# Side-chain changes in a minibinder against a Micromonospora anti-anti-sigma factor

Our target was an anti-anti-sigma factor from Micromonospora.

Target sequence: MFSIRSSGAGLAPRTLHLSGELDMAVSGHLRDAVERTLAATSTQWLIVDLQDTTLIDSGAVKEFVDVHRFAARQGRVLILHNANGIVAEVLRVTGVAATLGRPANRPTGTIYGSPTGR

Starting minibinder sequence: SERGREVIEIAKDVFFGGPGDPEAYRRFREDLRRLAKEYLTPEEDIREFRRVIGRAEELIRLYAPFADRPSIRRIIEFYRRAVRDTKEILREAQ

Co-folded model of the target and the binder:
Amino acid sequence: MFSIRSSGAGLAPRTLHLSGELDMAVSGHLRDAVERTLAATSTQWLIVDLQDTTLIDSGAVKEFVDVHRFAARQGRVLILHNANGIVAEVLRVTGVAATLGRPANRPTGTIYGSPTGR
Amino acid sequence: SERGREVIEIAKDVFFGGPGDPEAYRRFREDLRRLAKEYLTPEEDIREFRRVIGRAEELIRLYAPFADRPSIRRIIEFYRRAVRDTKEILREAQ
Repeated sequence: MFSIRSSGAGLAPRTLHLSGELDMAVSGHLRDAVERTLAATSTQWLIVDLQDTTLIDSGAVKEFVDVHRFAARQGRVLILHNANGIVAEVLRVTGVAATLGRPANRPTGTIYGSPTGR
Repeated sequence: SERGREVIEIAKDVFFGGPGDPEAYRRFREDLRRLAKEYLTPEEDIREFRRVIGRAEELIRLYAPFADRPSIRRIIEFYRRAVRDTKEILREAQ
């Protein structure tokens, strides 16, 4: 069982809080929440907060990738925050944490220790 | 190579897209076998393909403590089958 709750207002980044165990059933529900959130604001960032997410399967991981691409097609960046436990490990192993766990759209793109030259 | 990277992305879709329709999986496996034999030839691409298999093996280990859940058990069984099939495809392509 899972739930999705939104927070944030005005020009602040909106946050979707995902709780519980995420599987393929999150598909559609997450997409709809992302669509509504992006329609309701012009901010560049949408945060998906996983602090209370306790388990995630490959179907839910794929859905995160799909909604990230959806947001990117509209010039927006969806990022994942606060993953912990097995959720963090699954996101690391699948490579999703490296792609969606940080801002992809920073002007300099430089974080201490990042490659330069390209 | 671009074609080699496409083969690798197909493998990622099989492993990280979760259990799907069995018929779709069989067609996907057959396509992967053909494409890997034809395009998965540069050493760099083969090495990346092996890393994808290794990631799936790690996912099996990460999920094992939750195997009392029927949905997680089905995912583990799918990954085990997919790892076995994909290792065979890699071996045949070399």

Every structure and binding outcome here was predicted by computation, and none was measured.

## Round 1: L62N

Here's what L62N did to this binder: it sharply lowered predicted affinity relative to the starting design, our first reference. The binder's L62, on helix 3, had rested against the target's E89. With asparagine there, the complex could not be modelled reliably. Asparagine is shorter and polar, so it probably could not replace leucine's packing against the carbon stem of that glutamate.

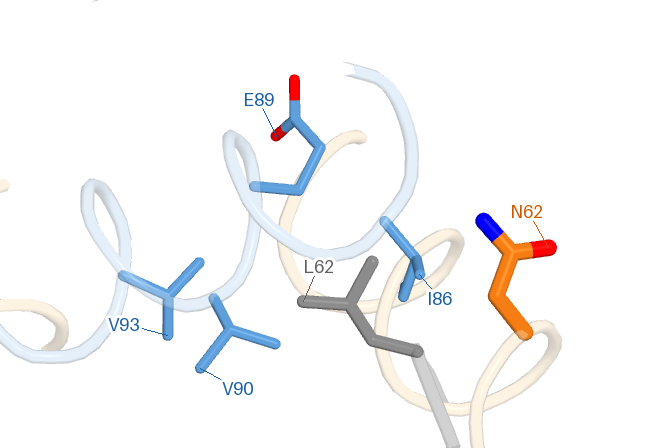
L62N, with the old side chain in gray, the new one in orange, and target residues I86, E89, V90 and V93 in blue. The close-ups each come from a single predicted structure, whose polar contacts are dashed; the discussion ignores those that don't recur across predictions.

## Round 2: L62V

Carrying L62V, the binder was predicted to bind worse than the reference. Again there was no trustworthy pose to inspect. Valine keeps leucine's hydrophobic character, but it is shorter and less comfortable in a helix. The milder loss than with asparagine suggested that being nonpolar helped here, and that reach or helix preference mattered too.

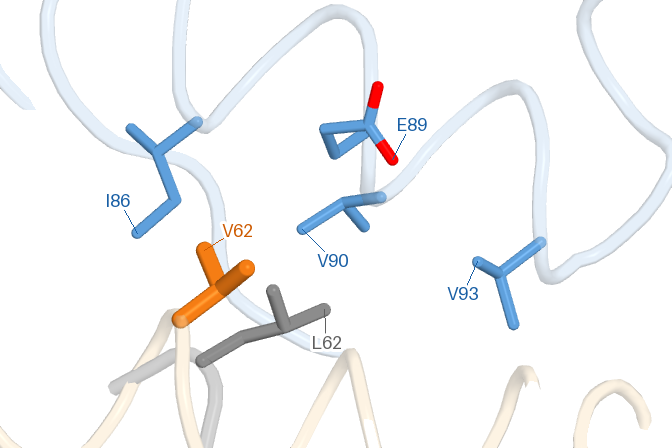
L62V beside target residues I86, E89, V90 and V93.

## Round 3: F16I

Predicted binding with F16I held about level. On the binder's helix 1, phenylalanine had leaned on the target's T94, whereas isoleucine lay against the target's K62. One packing contact may simply have compensated for the other. With no clear gain, the reference kept F16.

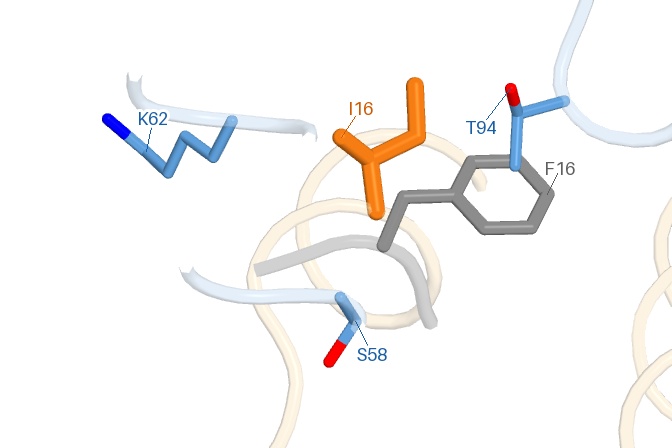
F16I with target residues S58, K62 and T94.

## Round 4: Y63F

For this binder, Y63F hindered predicted binding. Y63, on helix 3, had packed against the target's I56, D57 and V90 and formed a hydrogen bond to the backbone of I56. Phenylalanine keeps the ring and drops only the hydroxyl. The variant's placement was uncertain, but so small a chemical change pointed to that hydrogen bond as a likely anchor.

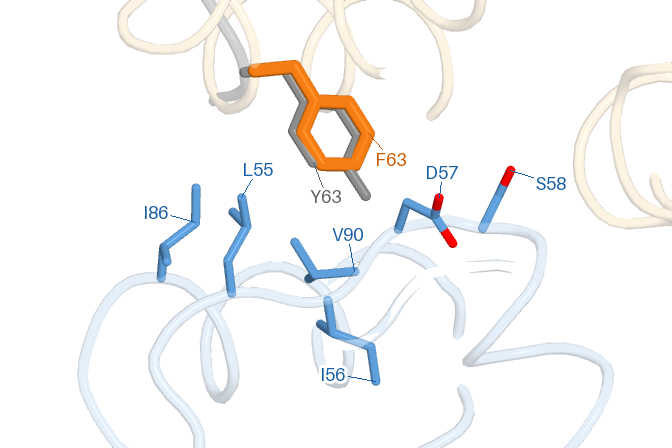
Y63F among target residues including I56, D57 and V90.

## Round 5: L59F

What did L59F do to this binder? It cut predicted affinity severely. The binder's L59, also on helix 3, had sat on a largely nonpolar patch made by the target's V90, V93 and T94. The variant gave no dependable pose. Since phenylalanine is hydrophobic too, the likelier trouble was the size and rigid shape of its ring.

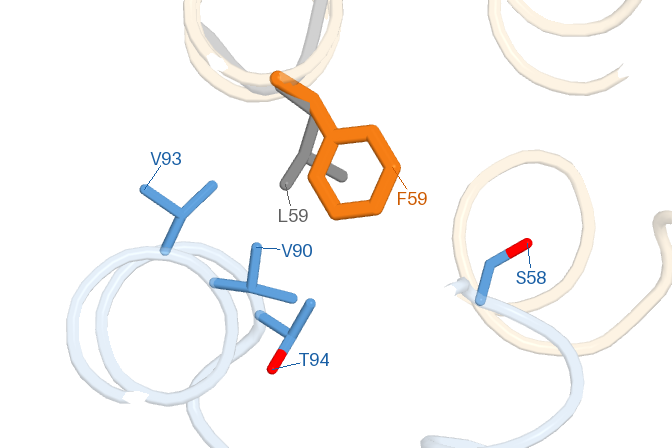
L59F near target residues S58, V90, V93 and T94.

## Round 6: R55K

Carrying R55K, the binder was expected to bind much like the reference. Arginine at this helix 3 position had lain against the target's V93, and lysine did the same. Both offer a long carbon chain ending in a positive charge, which may be why they were interchangeable. R55 stayed.

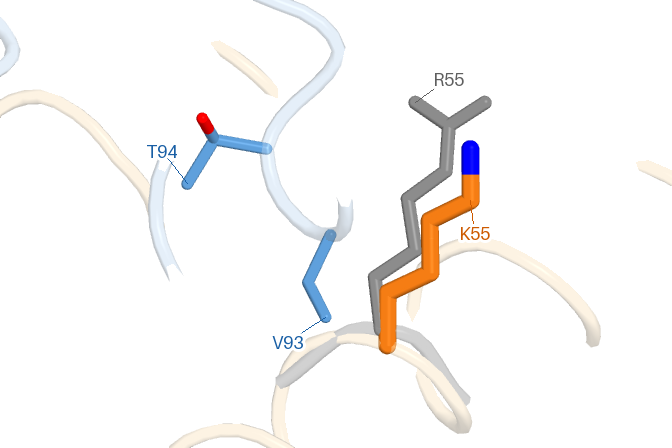
R55K beside target residues V93 and T94.

## Round 7: Y79H

Modelled binding with Y79H was essentially unchanged. The tyrosine, on the binder's helix 4, had only grazed the target's S58, and histidine made no more of that contact. Elsewhere, the binder's R55 lost its packing against the target's V93 at no evident cost. Position 79 looked peripheral, and the mutation was not kept.

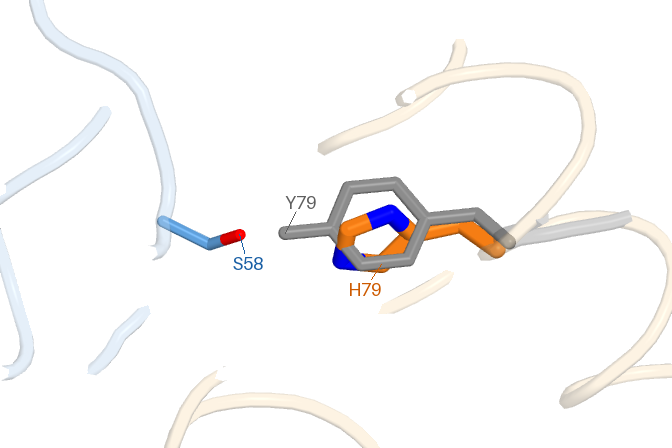
Y79H next to target residue S58.

## Round 8: E58N

For this binder, E58N hurt predicted binding. E58, on helix 3, had mixed surroundings: it formed a salt bridge with the target's R92 and touched V93, but it also sat near the target's negatively charged E89. The asparagine variant could not be placed with confidence. A neutral side chain would remove both attraction and repulsion, so the salt bridge and packing were plausibly worth more than any relief.

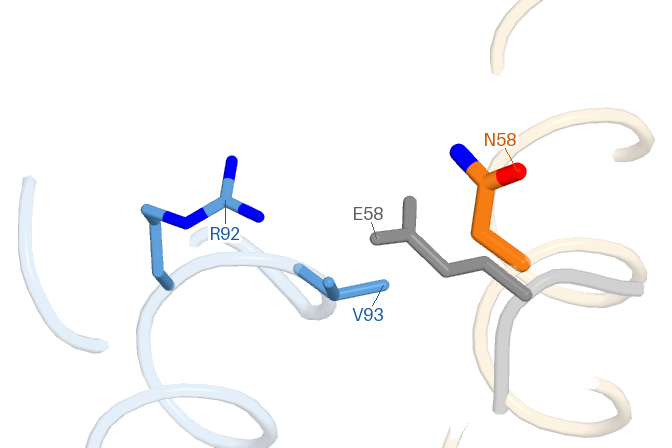
E58N with target residues R92 and V93.

## Round 9: I75D

Here's what I75D did to this binder: it greatly raised predicted affinity. Isoleucine, on helix 4, had simply pressed against the target's D57. Aspartate instead settled against the target's S58, hydrogen bonding to both its backbone and its side chain. Those bonds apparently outweighed the cost of bringing a negative charge close to D57.

Other binder residues adjusted as well. S71 gained a hydrogen bond to the target's D57, R55 gained one to the backbone of the target's V93, and L62 reached the target's I86, while Y63 stopped packing against D57. This variant became the reference.

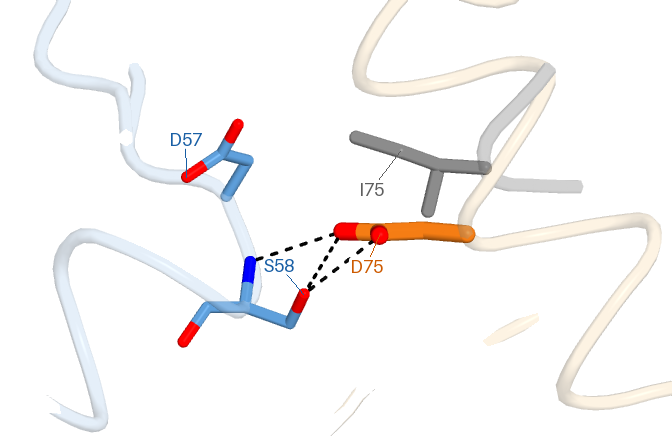
I75D beside target residues D57 and S58.

## Round 10: R55H

Carrying R55H, the binder was predicted to bind about as well as the new reference. There, the binder's R55 had hydrogen bonded to the target's backbone at V93 and T94. Histidine gave up those bonds and just rested on V93. As with lysine, the position seemed forgiving, perhaps because the bonds added little. The reference retained arginine.

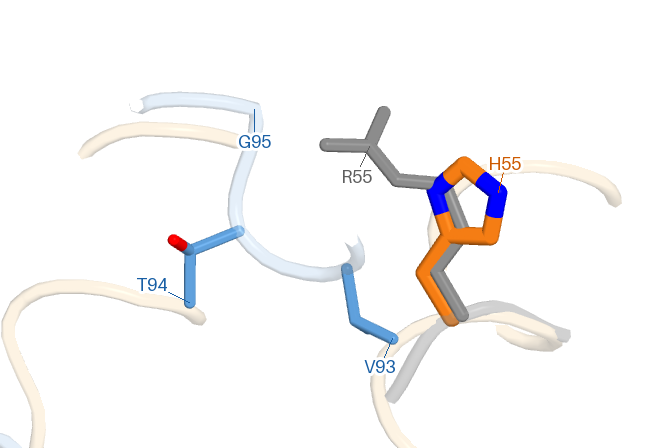
R55H near target residues V93, T94 and G95.

## Round 11: D75A

Computed binding with D75A worsened. Alanine's methyl group hardly reached the target's S58 and could make none of aspartate's hydrogen bonds. Removing the charge next to the target's D57 did not make up for that. This suggested that the binder's D75 contributed through its own bonds, beyond merely being rid of isoleucine.

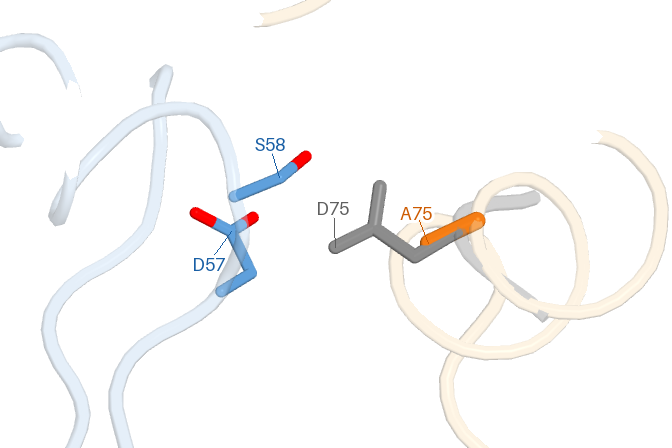
D75A with target residues D57 and S58.

## Round 12: L62M

For this binder, L62M was neutral for predicted binding. Leucine had contacted the target's I86 and E89, and methionine kept those partners while extending to V90 and V93. The broader contact brought no clear benefit, so L62 stayed. Taken with asparagine and valine, the result implied that a nonpolar side chain with at least leucine's reach suited this spot.

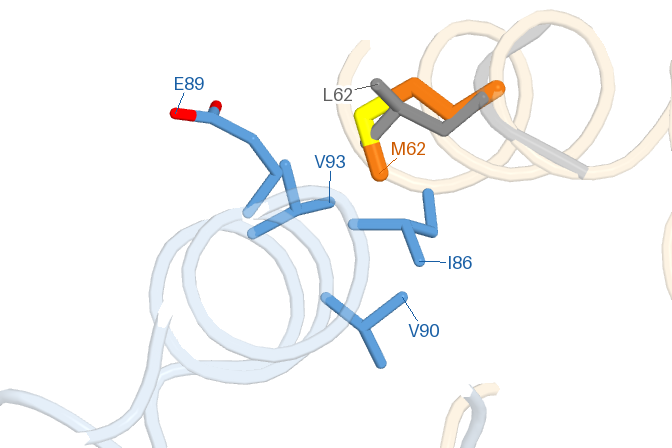
L62M among target residues I86, E89, V90 and V93.

## Round 13: L59Y

And what did L59Y do? It lowered predicted affinity by a wide margin. The binder's leucine had nestled against the target's V90 and V93. Tyrosine touched V93 and T94 and even hydrogen bonded to the target's backbone at S58, but it lost V90. The new bond apparently could not pay for fitting a bulky ring into a site suited to leucine.

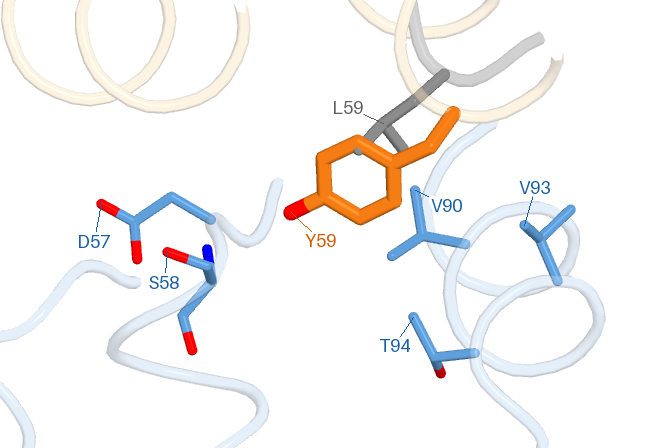
L59Y with target residues including S58, V90, V93 and T94.

## Round 14: I72E

Carrying I72E, the binder was predicted to bind far worse than the reference. I72, on helix 4, had lain against the target's L55 and D57. No reliable complex emerged for the variant, but glutamate would presumably deprive L55 of a hydrophobic partner and repel D57. An acid had been favored at nearby position 75, though there it had hydrogen bonds to offset the charge.

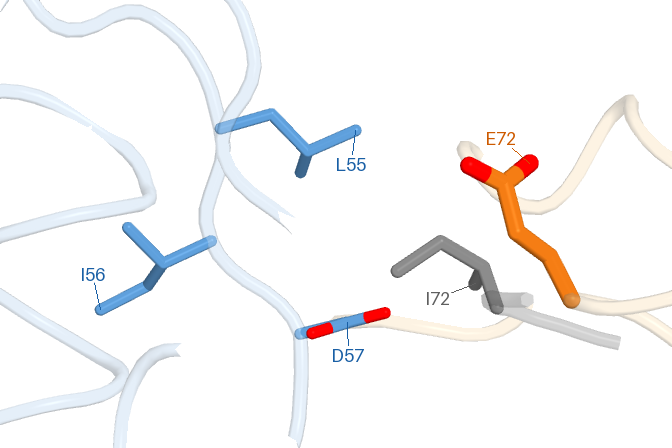
I72E, with the variant laid onto the earlier design's pose, beside target residues L55, I56 and D57.

## Round 15: L59F

Predicted binding with L59F, now in the presence of D75, fell steeply. This time there was a pose to examine. Phenylalanine retained leucine's contacts with the target's V90 and V93 and added T94, but the binder shifted. Its F16 met the target's V93, its P19 met the target's S58 and G59, and its E58 came away from V93. The ring may have pushed the binder out of a better fit, whatever contacts it picked up along the way.

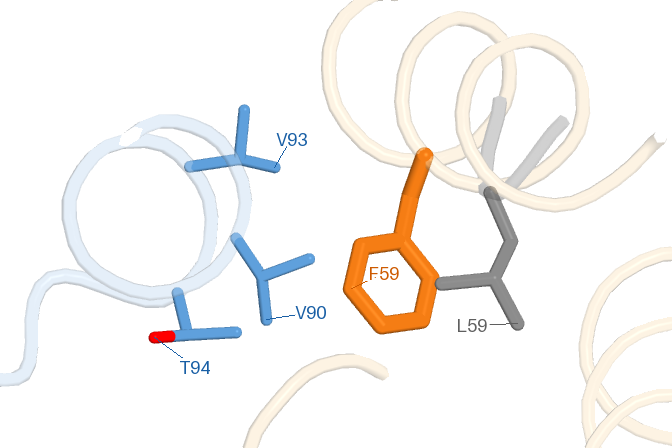
L59F beside target residues V90, V93 and T94.

## Round 16: D75K

For this binder, D75K badly hindered predicted binding. Lysine did form a salt bridge with the target's D57 and packed against it, just as the charges would suggest. But aspartate's hydrogen bonds to the target's S58 disappeared. The binder's S71 also lost its bond to D57, its L62 left the target's I86, and its E58 no longer sat near the target's E89. Hydrogen bonding to this target loop seemed to matter more than complementing its charge.

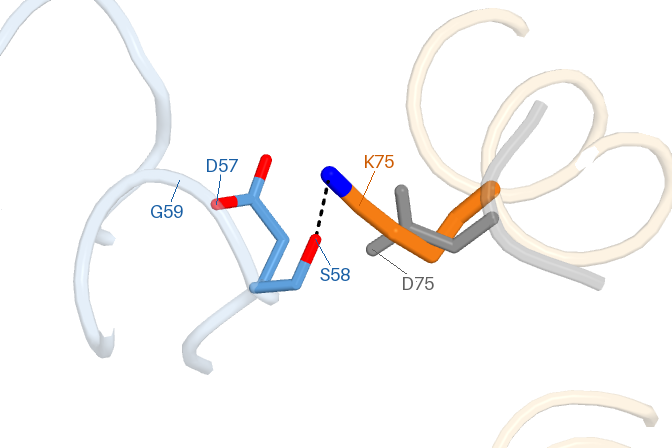
D75K near target residues D57, S58 and G59.

## Round 17: F66M

Here's what F66M did to this binder: it left predicted affinity about where it was. F66, in the loop between helices 3 and 4, had spanned the target's L55 and I86. Methionine contacted only L55. A flexible hydrophobic side chain appeared to be enough there, but it offered no advantage, and F66 remained.

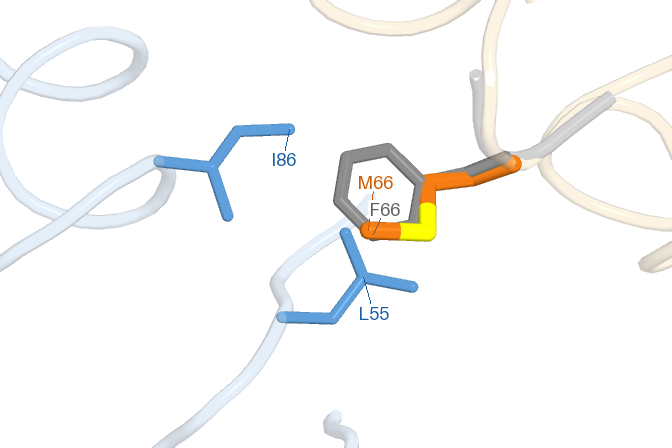
F66M with target residues L55 and I86.

## Round 18: G18D

Carrying G18D, the binder was predicted to bind better than the reference. The glycine, in the loop after helix 1, had only brushed the target's S58. Aspartate lay against the target's K62 and formed a salt bridge with it, while the binder's neighboring P19 gained packing against S58 and K62. The charge pair and the closer fit of the loop probably both contributed. G18D joined I75D in the reference.

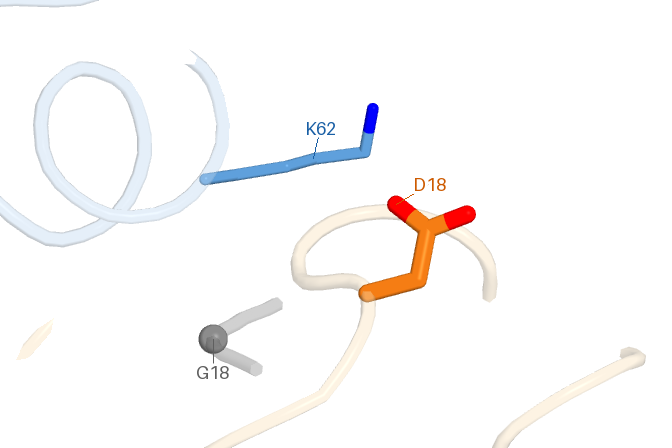
G18D, with the old binder laid onto the new pose, beside target residue K62.

## Round 19: G17I

Modelled binding with G17I improved. In the same binder loop, glycine had made only glancing contact with the target's K62. Isoleucine found a different partner, the target's Y112, whose ring offers a good surface for a nonpolar side chain.

The pose shifted too. The binder's F16 moved from the target's T94 to V61 and V65, its F15 took over at T94, and its D18 and P19 stopped packing against K62. The gain may therefore have reflected this rearrangement as well as the direct contact. The mutation was kept.

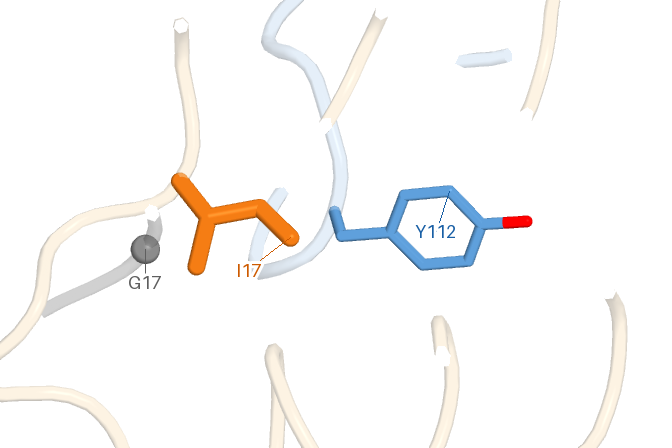
G17I next to target residue Y112.

## G17I/G18D/I75D

The best design in the series carried G17I/G18D/I75D. It was predicted to bind far better than the start, with a confidently modelled interface.

Final sequence: SERGREVIEIAKDVFFIDPGDPEAYRRFREDLRRLAKEYLTPEEDIREFRRVIGRAEELIRLYAPFADRPSIRRDIEFYRRAVRDTKEILREAQ

In this model, the target's Y112 was surrounded by the binder's I10, D13, I17, A24, R27 and F28 and hydrogen bonded to its D31. The binder's E9 paired with the target's R102. The salt bridge from D18 was no longer evident, and whether D18 still helped was not tested.

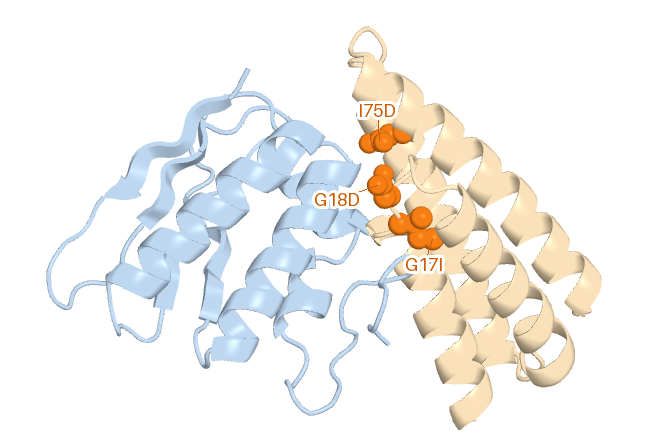
The whole final complex, with the target in pale blue, the binder in pale orange, and side chains that differ from the start as orange spheres.

## What the predictions favored

So what did this target want? Against its helical patch of I86, E89, V90 and V93, the predictions favored leucine at binder position 59 and leucine or methionine at 62. Beside them, they favored E58, paired with the target's R92, and Y63, bonded to the target's I56 backbone.

At the target's loop around L55, D57 and the adjoining S58, they favored a hydrophobic isoleucine at binder position 72 and, especially, a hydrogen-bonding aspartate at 75. In the binder's first loop, they preferred aspartate to glycine at 18 and then a nonpolar isoleucine at 17, facing the target's Y112. Binder positions 16, 55, 66 and 79 tolerated the substitutions tried.

The changes to avoid, by these predictions, were aromatic rings at 59, short or polar side chains at 62, an acid at 72, and the loss of the hydroxyl at 63 or the carboxylate at 58 or 75. At 75, even a lysine that made a salt bridge was a poor substitute for the aspartate bonded to the target's S58.